The target is an ATP-cone domain-containing protein, possibly just one domain of it.

Target sequence: MTLVVKRKGRKEAFDEKKLYASIFAACQECGLENEKSEHISEKIVHELNAHLKDRHEVNSTEIFGFVIEKLARLNEAVAFMYETHRDLVRS

Starting antibody Fv, numbered sequentially along each chain: VH: EVQLLESGGGLVQPGGSLRLSCAASGFTLNEYASAWVRQAPGKGLEWVSLLGKFRDRAYYADSVKGRFTISRDNSKNTLFLQMNRLRVEDTAVYFCVRQDIDGPFSIELWGRGTLVTVSS VL: DIQMTQSPSTLSASVGDRVTMTCRASQTNVRGVAWYQQKPGKAPKLLIYQGHNLNSGIPSRFSGSGSGTEFTLTISSLQPDDVATYYCQQFNPRITFGLGTKVEIK

A model of the two together, with the target as the first chain:
């Protein structure tokens, strides 16, 4: 189980459902269809899980940076939304 | 006391290059998203570029992509815009801005602007 | 990207008049609607954010309203200090501004 280290040192379990929801929200805010939004969200969560394999801890900023980088390769508008509208996409 | 101050504007020929600087004071630049917004003489406002705070990812308007590069030097608390292959339509006052990305998603802090004139 | 169409391009009114200007979005999925005032030679100043919230230090005669595709900025009683150009701005996915409404005193 990977722990996420927050900026102030707090640790919590990695919640892939929360991450999926945040990516999906960014896609929806950009007007993407549900099917494409699901595809992008599933792909990035899958790649992040592989990246975190065997990791005990990871900084939350590393997770956000990874997601932004992967989103930018798939859909730059969604990456921009995700980075610039965090309050709206946290839902 | 919280300010952004642009510099580096001037007259340049088409095809030339120019580097704009934006010094931030009263706050730490890397804790925010920073952007450039420009305004051609007698025209409206146009977003140019944004530098995100996570992994310093840069974003560009289509009109400048491939020609402009946004960057930041944290030791100098300064934002930069490197402008290459300049065109007459790049003539504008360039504003450095601090973009609020946590809410309310608006631009409260603007620099005074620096004029770039691209003319043969 | 969402386009913002401002109208009118120029608005002439008398001191004390109620004035309204409009910004229309090309799509219903508009975020971060903000209004800015700009006087010649100056940087824009934020008046209204997220459609209707008055920014700190802005006179209460300014108000924003609207939803969907149509948004308005209203000045309840025009003052000489309000002579300026006004821009709307949206933030979805990228930042775009309207072309501006210039407000003049008759």
């Amino acid at each position: 189980m990977t722990l996420v280290v927050k900026r102030k040192g707090r640790k919590e379990a990695f919640d892939e459902k929360k991450l999926y929801a945040s990516i999906f929200a960014a896609c929806q805010e950009c007007g993407l269809e549900n099917e494409k939004s699901e595809h992008i969200s599933e792909k990035i969560v899958h790649e992040l899980n592989a990246h975190l394999k065997d990791r005990h801890e990871v900084n939350s900023t590393e997770i956000f940076g990874f997601v932004i980088e992967k989103l930018a390769r798939l859909n730059e508008a969604v990456a921009f939304m995700y980075e610039t509208h965090r309050d709206l996409v946290r839902s | 006391e919280v300010q952004l101050l642009e510099s580096g504007g001037g007259l340049v020929q088409p095809g030339g290059s120019l580097r704009l600087s934006c010094a931030a004071s009263g706050f730490t630049l890397n804790e925010y998203a920073s952007a450039w917004v420009r305004q051609a003489p007698g025209k409206g406002l146009e977003w140019v570029s944004l530098l995100g705070k996570f992994r310093d990812r840069a974003y560009y308007a289509d009109s400048v992509k491939g020609r402009f590069t946004i960057s930041r030097d944290n030791s100098k608390n300064t934002l930069f815009l490197q402008m290459n292959r300049l065109r007459v339509e790049d003539t504008a006052v360039y504003f450095c801005v601090r973009q609020d990305i946590d809410g309310p998603f608006s631009i409260e802090l603007w620099g005074r602007g620096t004029l770039v004139t691209v003319s043969s | 990207d969402i386009q913002m169409t401002q109208s009118p391009s120029t608005l002439s009114a008398s001191v004390g008049d109620r004035v309204t200007m409009t910004c229309r979005a090309s799509q219903t999925n508009v975020r971060g609607v903000a209004w800015y005032q700009q006087k010649p030679g100056k940087a824009p100043k934020l008046l209204i954010y997220q459609g209707h919230n008055l920014n700190s230090g802005i006179p209460s005669r300014f108000s924003g309203s609207g939803s969907g595709t149509e948004f308005t900025l209203t000045i309840s009683s025009l003052q000489p200090d309000d002579v300026a150009t006004y821009y709307c701005q949206q933030f979805n996915p990228r930042i775009t501004f309207g072309l501006g409404t210039k407000v003049e005193i008759k």

All structures and binding outcomes here are computed predictions, not measurements.

## Round 1: light-chain 94

For the light-chain p.Arg94Phe variant, we'd expect binding to be much stronger than the starting design's. With arginine at this CDR-L3 position, the antibody cannot be placed reliably. Phenylalanine settles against target Glu76, Ala77 and Phe80, suggesting that this helical surface suits an aromatic ring better than a flexible, charged side chain. The variant becomes the parent sequence.

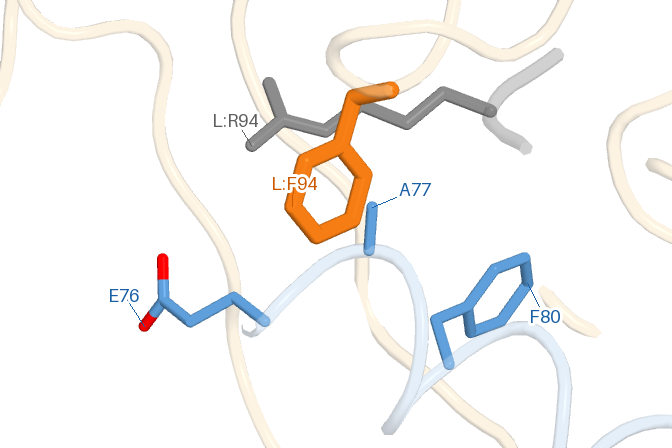
Light-chain p.Arg94Phe by target Glu76, Ala77 and Phe80, with old side chains gray, new ones orange and target residues blue in all close-ups. These views use one predicted model apiece and draw its polar contacts as dashes; a bond that most other predictions lack is treated as absent in the text.

## Round 2: heavy-chain 59 and 105, light-chain 94

With heavy-chain p.Tyr59Gly/p.Phe105Asp and light-chain p.Phe94Leu, the binder is predicted to bind much less readily. In the parent sequence, Tyr59 (CDR-H2) and Phe94 both lie against target Glu76 and Phe80, while Phe105 (CDR-H3) covers target Met81. The variant has no dependable binding mode. Removing these rings probably strips away hydrophobic contact, though no single replacement can be blamed.

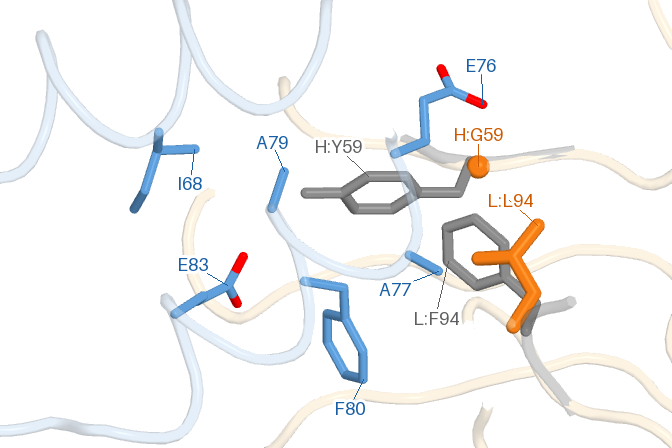
Light-chain p.Phe94Leu and heavy-chain p.Tyr59Gly, overlaid on the earlier pose, near target Glu76, Ala77 and Phe80.

## Round 3: heavy-chain 54

Heavy-chain p.Phe54Arg probably leaves the binder binding far less tightly. Phe54, in CDR-H2, rests on target Phe64, Gly65, Ile68 and Glu83, with a backbone hydrogen bond to Glu83. With arginine, the placement becomes uncertain. A plausible reading is that this largely nonpolar patch needs a ring, and nothing else in this version of the loop supplies one.

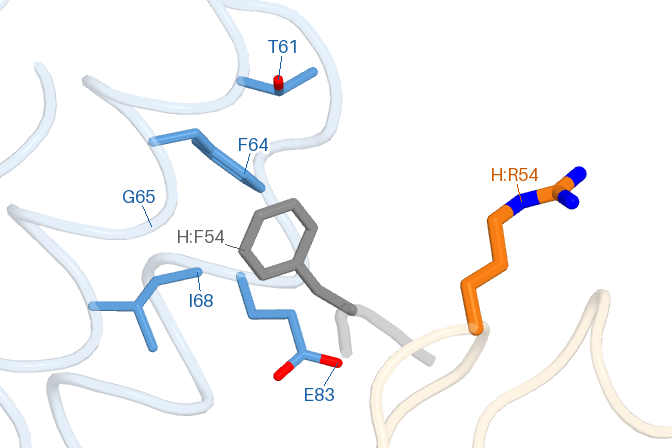
Heavy-chain p.Phe54Arg, overlaid on the earlier pose, near target Phe64, Gly65, Ile68 and Glu83.

## Round 4: heavy-chain 59

Per the model, binding after heavy-chain p.Tyr59Phe moves sharply downward from the parent sequence. Tyr59 lies against target Glu76 and Phe80. Phenylalanine keeps the ring, yet no convincing complex emerges. The hydroxyl seems to matter, although the parent's contacts show no hydrogen bond that would explain why.

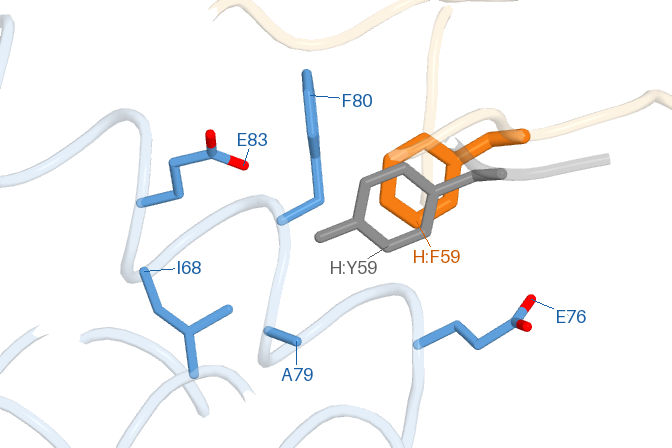
Heavy-chain p.Tyr59Phe near target Glu76, Ala79, Phe80 and Glu83.

## Round 5: heavy-chain 54 and 57, light-chain 92

For heavy-chain p.Phe54Asn/p.Arg57Thr with light-chain p.Asn92Ile, we'd expect much weaker binding than the parent sequence's. Phe54 again gives up its place by target Phe64 and Ile68. Arg57 (CDR-H2) had leaned on target Ala72, and Asn92 (CDR-L3) had only grazed target Cys30. The variant cannot be positioned with confidence. Losing the ring fits round 3, but the other replacements may contribute.

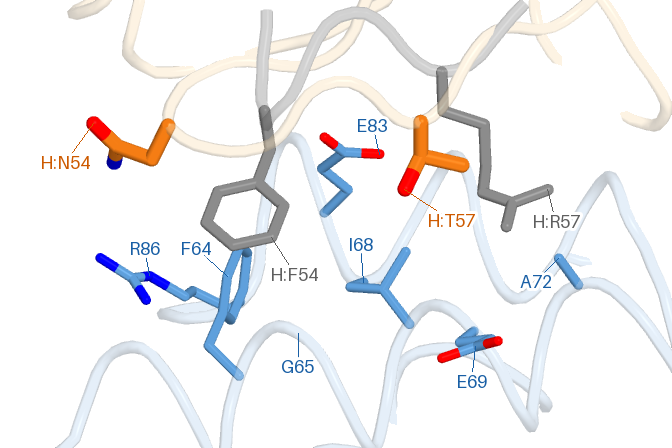
Heavy-chain p.Phe54Asn/p.Arg57Thr near target Phe64, Ile68, Ala72 and Glu83.

## Round 6: light-chain 92

Carrying light-chain p.Asn92His, the binder is predicted to bind more readily. Histidine only brushes target Cys30, as asparagine did, so its own contacts do not explain the gain. Elsewhere, heavy-chain Lys53 forms a salt bridge with target Asp87, and light-chain Gln27 hydrogen-bonds to the backbone of target Gly31. The effect may therefore be indirect. His92 joins the parent sequence.

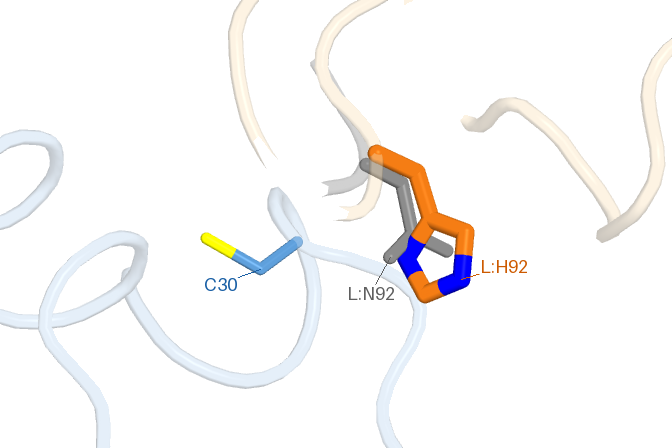
Light-chain p.Asn92His beside target Cys30.

## Round 7: heavy-chain 55 and 57, light-chain 91

Heavy-chain p.Arg55Tyr/p.Arg57Ser with light-chain p.Phe91Tyr probably leaves the binder binding far less tightly. Arg55 (CDR-H2) only skimmed target Thr61, Glu62 and Gly65, but Arg57 had a salt bridge with target Glu69, and Phe91 (CDR-L3) nestled among target Cys30, Ala77, Phe80 and Met81. No trustworthy pose remains. Losing the charge pair or bringing a hydroxyl into nonpolar surroundings could each be costly.

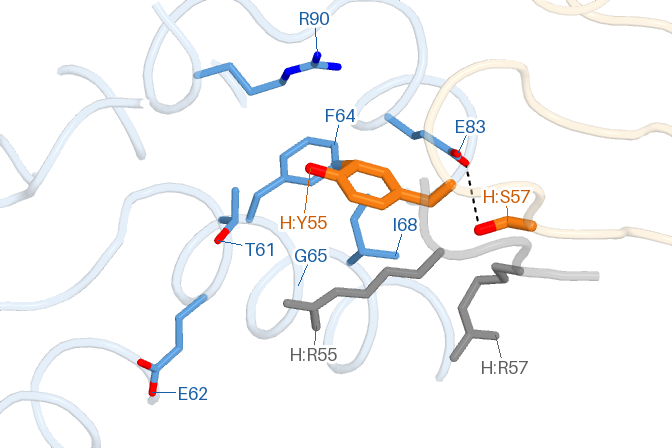
Heavy-chain p.Arg55Tyr/p.Arg57Ser near target Thr61, Glu62, Gly65 and Ile68.

## Round 8: heavy-chain 54, 55 and 101

Per the model, binding after heavy-chain p.Phe54Arg/p.Arg55Tyr/p.Ile101Asp moves upward. Tyr55 takes over the patch Phe54 had covered, lying across target Phe64, Gly65, Ile68 and Glu69, with a backbone hydrogen bond to Glu83. Arg54 hydrogen-bonds to the backbones of target Tyr82 and His85 and pairs with target Asp87, which loses its bridge to heavy-chain Lys53. In CDR-H3, Ile101 had scarcely reached target Leu88, whereas Asp101 forms a salt bridge with target Arg86.

Arg54 alone fared badly in round 3, so it may be acceptable here because a neighbor supplies the ring. Credit cannot be divided among the replacements, and all three enter the parent sequence.

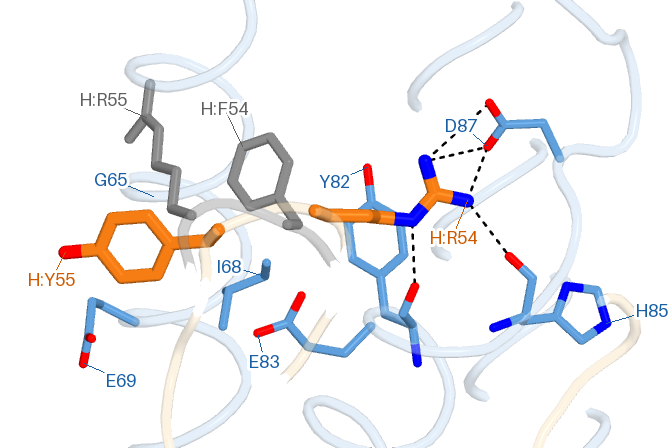
Heavy-chain p.Phe54Arg/p.Arg55Tyr, with the old binder overlaid on the new pose, near target Ile68, Glu69, Tyr82, Glu83 and Asp87.

## Round 9: heavy-chain 57, light-chain 91 and 93

For heavy-chain p.Arg57Ser with light-chain p.Phe91Tyr/p.Pro93Ile, we'd expect much weaker binding than the parent sequence's. Ser57 trades salt bridges with target Glu69 and Glu76 for a hydrogen bond to target Glu83. Tyr91 merely grazes target Met81, where phenylalanine had pressed against Ala77, Phe80 and Met81. Position 93, in CDR-L3, stays peripheral, and the antibody sits differently. The losses at 57 and 91 are the likeliest causes.

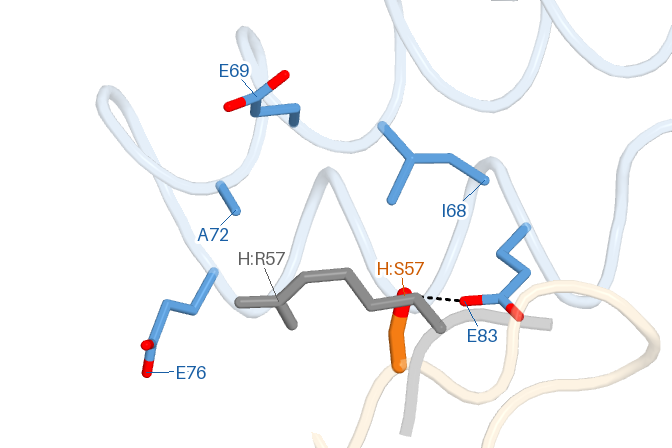
Heavy-chain p.Arg57Ser near target Glu69, Glu76 and Glu83.

## Round 10: heavy-chain 104, light-chain 33 and 93

With heavy-chain p.Pro104Ser and light-chain p.Val33Leu/p.Pro93Ile, the binder is predicted to bind much less readily. Pro104, in CDR-H3, sat against target Phe80 and Met81, and serine keeps no lasting contact. Ile93 fits against target Cys30 and Ala77 more closely than proline did, while position 33 (CDR-L1) stays off the interface. Losing Pro104's nonpolar surface and rigidity may outweigh that closer fit, though an indirect effect of Leu33 is possible.

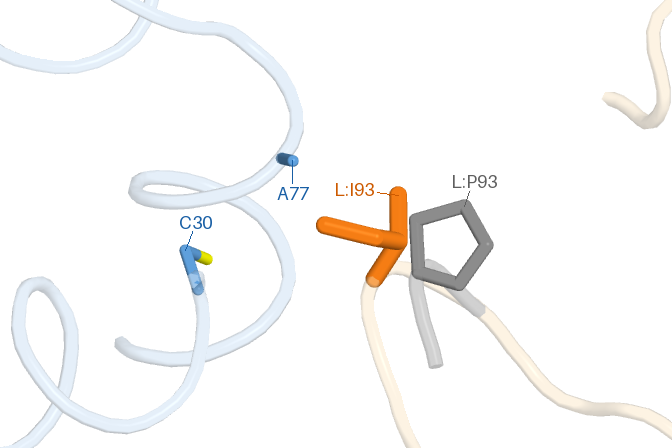
Light-chain p.Pro93Ile, with the old binder overlaid on the new pose, beside target Cys30 and Ala77.

## Round 11: heavy-chain 56 and 57, light-chain 93

Heavy-chain p.Asp56Gly/p.Arg57Ser with light-chain p.Pro93Ile probably leaves the binder binding far less tightly. Asp56, in CDR-H2, had little contact with target Arg7 and Glu83. Both Gly56 and Ser57 hydrogen-bond to Glu83, and Ile93 just brushes target Ala77, as proline did. The new bonds apparently cannot compensate for Arg57's lost salt bridges with target Glu69 and Glu76.

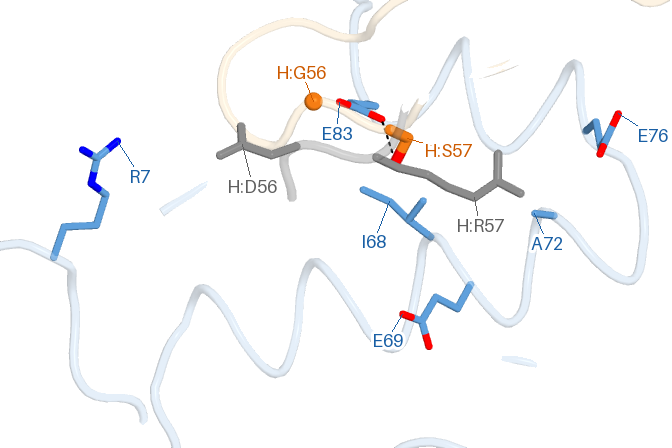
Heavy-chain p.Asp56Gly/p.Arg57Ser near target Arg7, Glu69, Glu76 and Glu83.

## Round 12: heavy-chain 31, 55 and 103

Per the model, binding after heavy-chain p.Glu31Met/p.Tyr55Ile/p.Gly103Asp moves steeply downward. Of Tyr55's broad footprint, isoleucine retains only target Ile68. Asp103 (CDR-H3) loses glycine's backbone hydrogen bond with target Thr84, and Met31 (CDR-H1) loses a faint contact with target Lys8. A branched side chain probably cannot span the patch as a ring does, but the change at 103 may matter too.

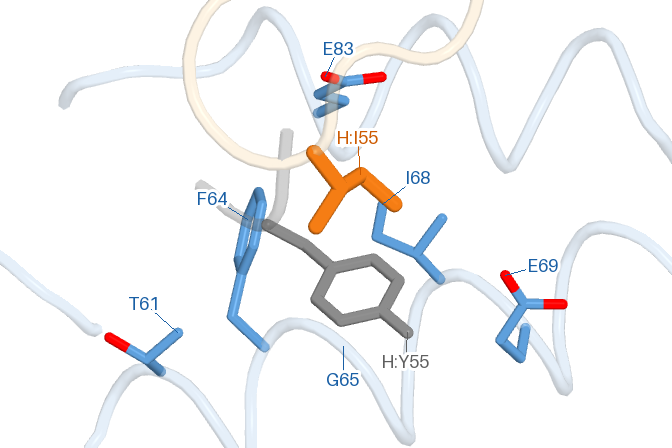
Heavy-chain p.Tyr55Ile near target Phe64, Gly65, Ile68 and Glu69.

## Round 13: heavy-chain 57

For heavy-chain p.Arg57Ser alone, we'd expect weaker binding than the parent sequence's. Serine again hydrogen-bonds to target Glu83 but gives up the contact with Ile68 and the bridges to Glu69 and Glu76. This acidic stretch appears to favor a long, positive side chain. The drop is smaller than in rounds 9 and 11, so the accompanying replacements likely added to the cost in those combinations.

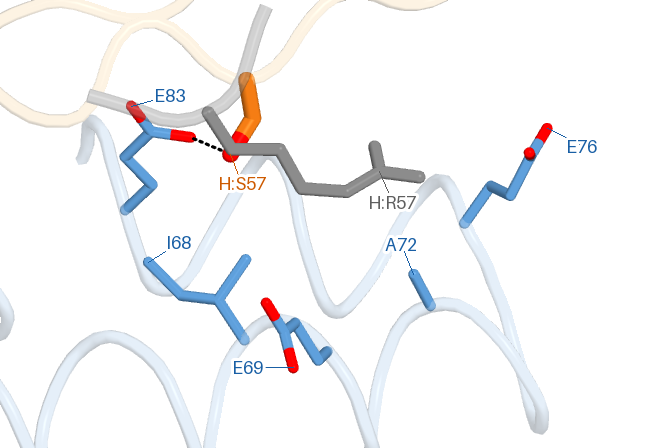
Heavy-chain p.Arg57Ser near target Ile68, Glu69, Glu76 and Glu83.

## Round 14: heavy-chain 56, 59 and 103

Given heavy-chain p.Asp56Asn/p.Tyr59Asn/p.Gly103Tyr, the binder is predicted to bind much less readily. In this parent sequence, Tyr59 contacts target Glu76, Ala79, Phe80 and Glu83 and hydrogen-bonds to Ala79's backbone. Gly103 bonds to target Thr84, while Asp56 is marginal. The variant finds no reliable pose. Asparagine may be too short to stand in for Tyr59, and tyrosine may crowd the backbone approach at 103.

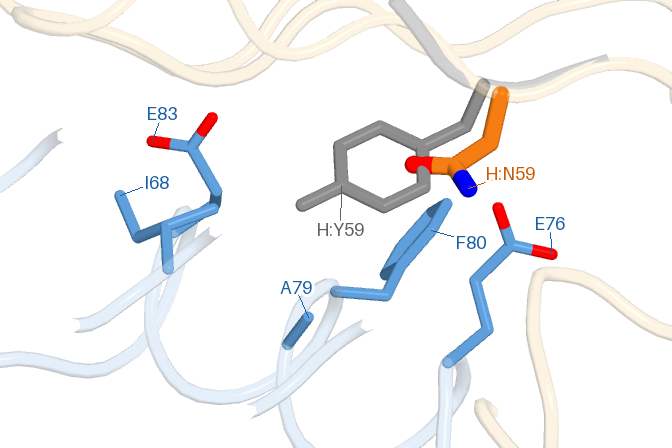
Heavy-chain p.Tyr59Asn, overlaid on the earlier pose, near target Glu76, Ala79, Phe80 and Glu83.

## Round 15: heavy-chain 50 and 59, light-chain 93

Heavy-chain p.Leu50Arg/p.Tyr59His with light-chain p.Pro93Arg probably leaves the binder binding far less tightly. Leu50, in CDR-H2, rested on target Phe80 and Thr84, and Pro93 lay at the edge of target Ala77. The model can no longer settle on a complex. The arginines may bring charge to a mostly nonpolar surface, and histidine lacks Tyr59's reach and hydroxyl, but these effects cannot be separated.

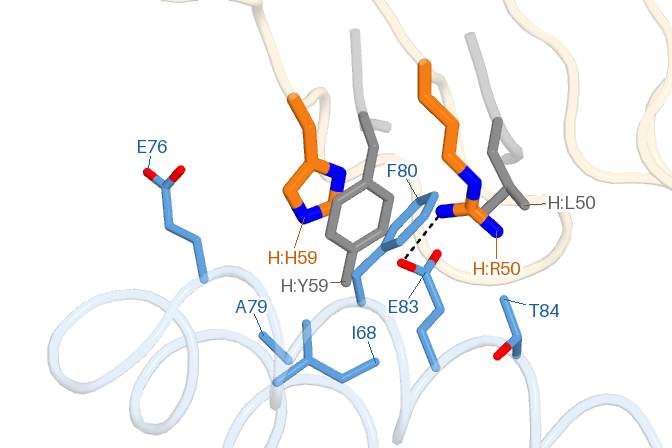
Heavy-chain p.Leu50Arg/p.Tyr59His near target Ala79, Phe80 and Thr84.

## Round 16: heavy-chain 30

Per the model, binding after heavy-chain p.Asn30Ser moves neither up nor down to any clear degree. Asn30, in CDR-H1, made a backbone hydrogen bond to target Arg7. That bond disappears, as does one from heavy-chain Lys53 to the same residue, suggesting that this edge of the interface contributes little. The parent sequence keeps Asn30.

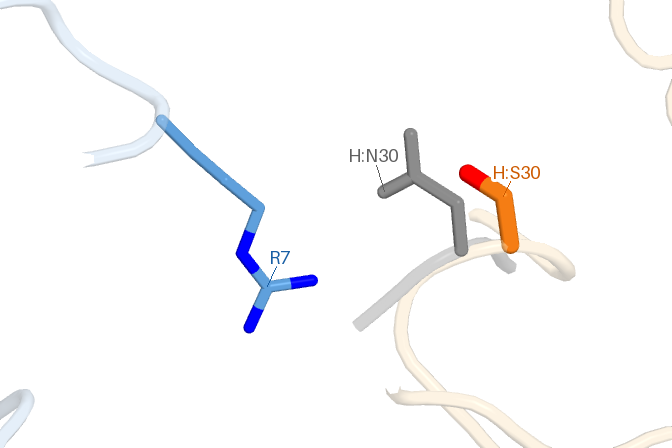
Heavy-chain p.Asn30Ser beside target Arg7.

## Round 17: heavy-chain 52 and 56, light-chain 93

For heavy-chain p.Gly52Ala/p.Asp56Gly with light-chain p.Pro93Ile, we'd expect stronger binding than the parent sequence's. Ala52, in CDR-H2, meets target Glu83, which glycine hardly reached, and Gly56 makes a backbone hydrogen bond to it. Ile93 exchanges proline's faint contact with target Ala77 for a firmer one with Cys30. The antibody repositions: heavy-chain Tyr55 gains a hydrogen bond to target Glu69, Leu50 leaves target Phe80, and Arg54 approaches the like-charged target Arg86.

Round 11 also had Gly56 and Ile93, so keeping Arg57, adding Ala52, or both account for the difference. All three replacements are retained.

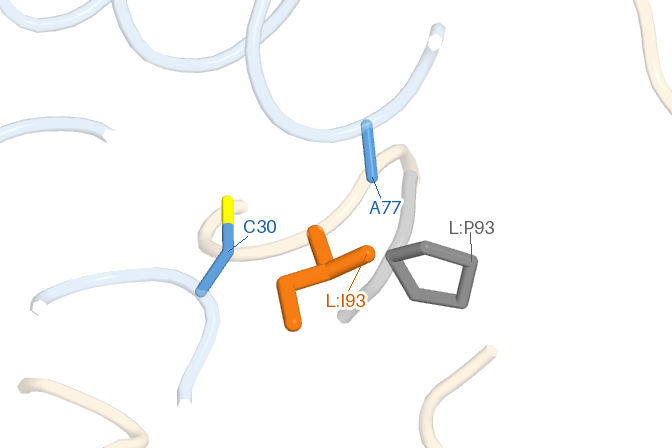
Light-chain p.Pro93Ile, with the old binder overlaid on the new pose, beside target Cys30 and Ala77.

## What the predictions favor

The round 17 design is the best overall, with a confidently modelled interface and far stronger predicted binding than the start. It carries heavy-chain p.Gly52Ala/p.Phe54Arg/p.Arg55Tyr/p.Asp56Gly/p.Ile101Asp and light-chain p.Asn92His/p.Pro93Ile/p.Arg94Phe.

Final sequence: VH: EVQLLESGGGLVQPGGSLRLSCAASGFTLNEYASAWVRQAPGKGLEWVSLLAKRYGRAYYADSVKGRFTISRDNSKNTLFLQMNRLRVEDTAVYFCVRQDDDGPFSIELWGRGTLVTVSS VL: DIQMTQSPSTLSASVGDRVTMTCRASQTNVRGVAWYQQKPGKAPKLLIYQGHNLNSGIPSRFSGSGSGTEFTLTISSLQPDDVATYYCQQFHIFITFGLGTKVEIK

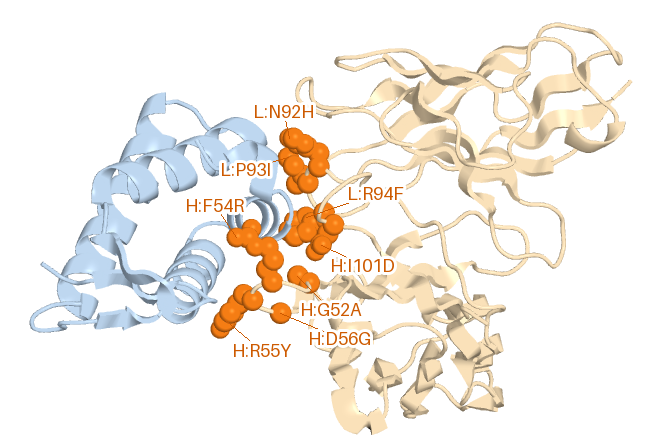
The final complex, with the target pale blue, the binder pale orange and side chains that differ from the start as orange spheres.

The predictions favor aromatic cover for two helical patches. Around target Phe80, this comes from light-chain Phe91 and Phe94 and heavy-chain Tyr59, for which even phenylalanine is a poor substitute. Over target Phe64, Gly65 and Ile68, a ring from heavy-chain 54 or 55 serves, and Arg54 is favored only in designs that also carry Tyr55.

Target Glu69 and Glu76 suit a long, positive side chain at heavy-chain 57. Small residues at heavy-chain 52 and 56 seem to let the loop approach target Glu83. Light-chain His92 and Ile93 engage target Glu29 and Cys30 in the final model, whereas bonds to target Arg7 look dispensable.

The predictions disfavor removing these rings, shortening heavy-chain Arg57 or replacing Tyr59. On less direct evidence, they also argue against placing new charges against target Phe80 and against altering heavy-chain Gly103 or Pro104.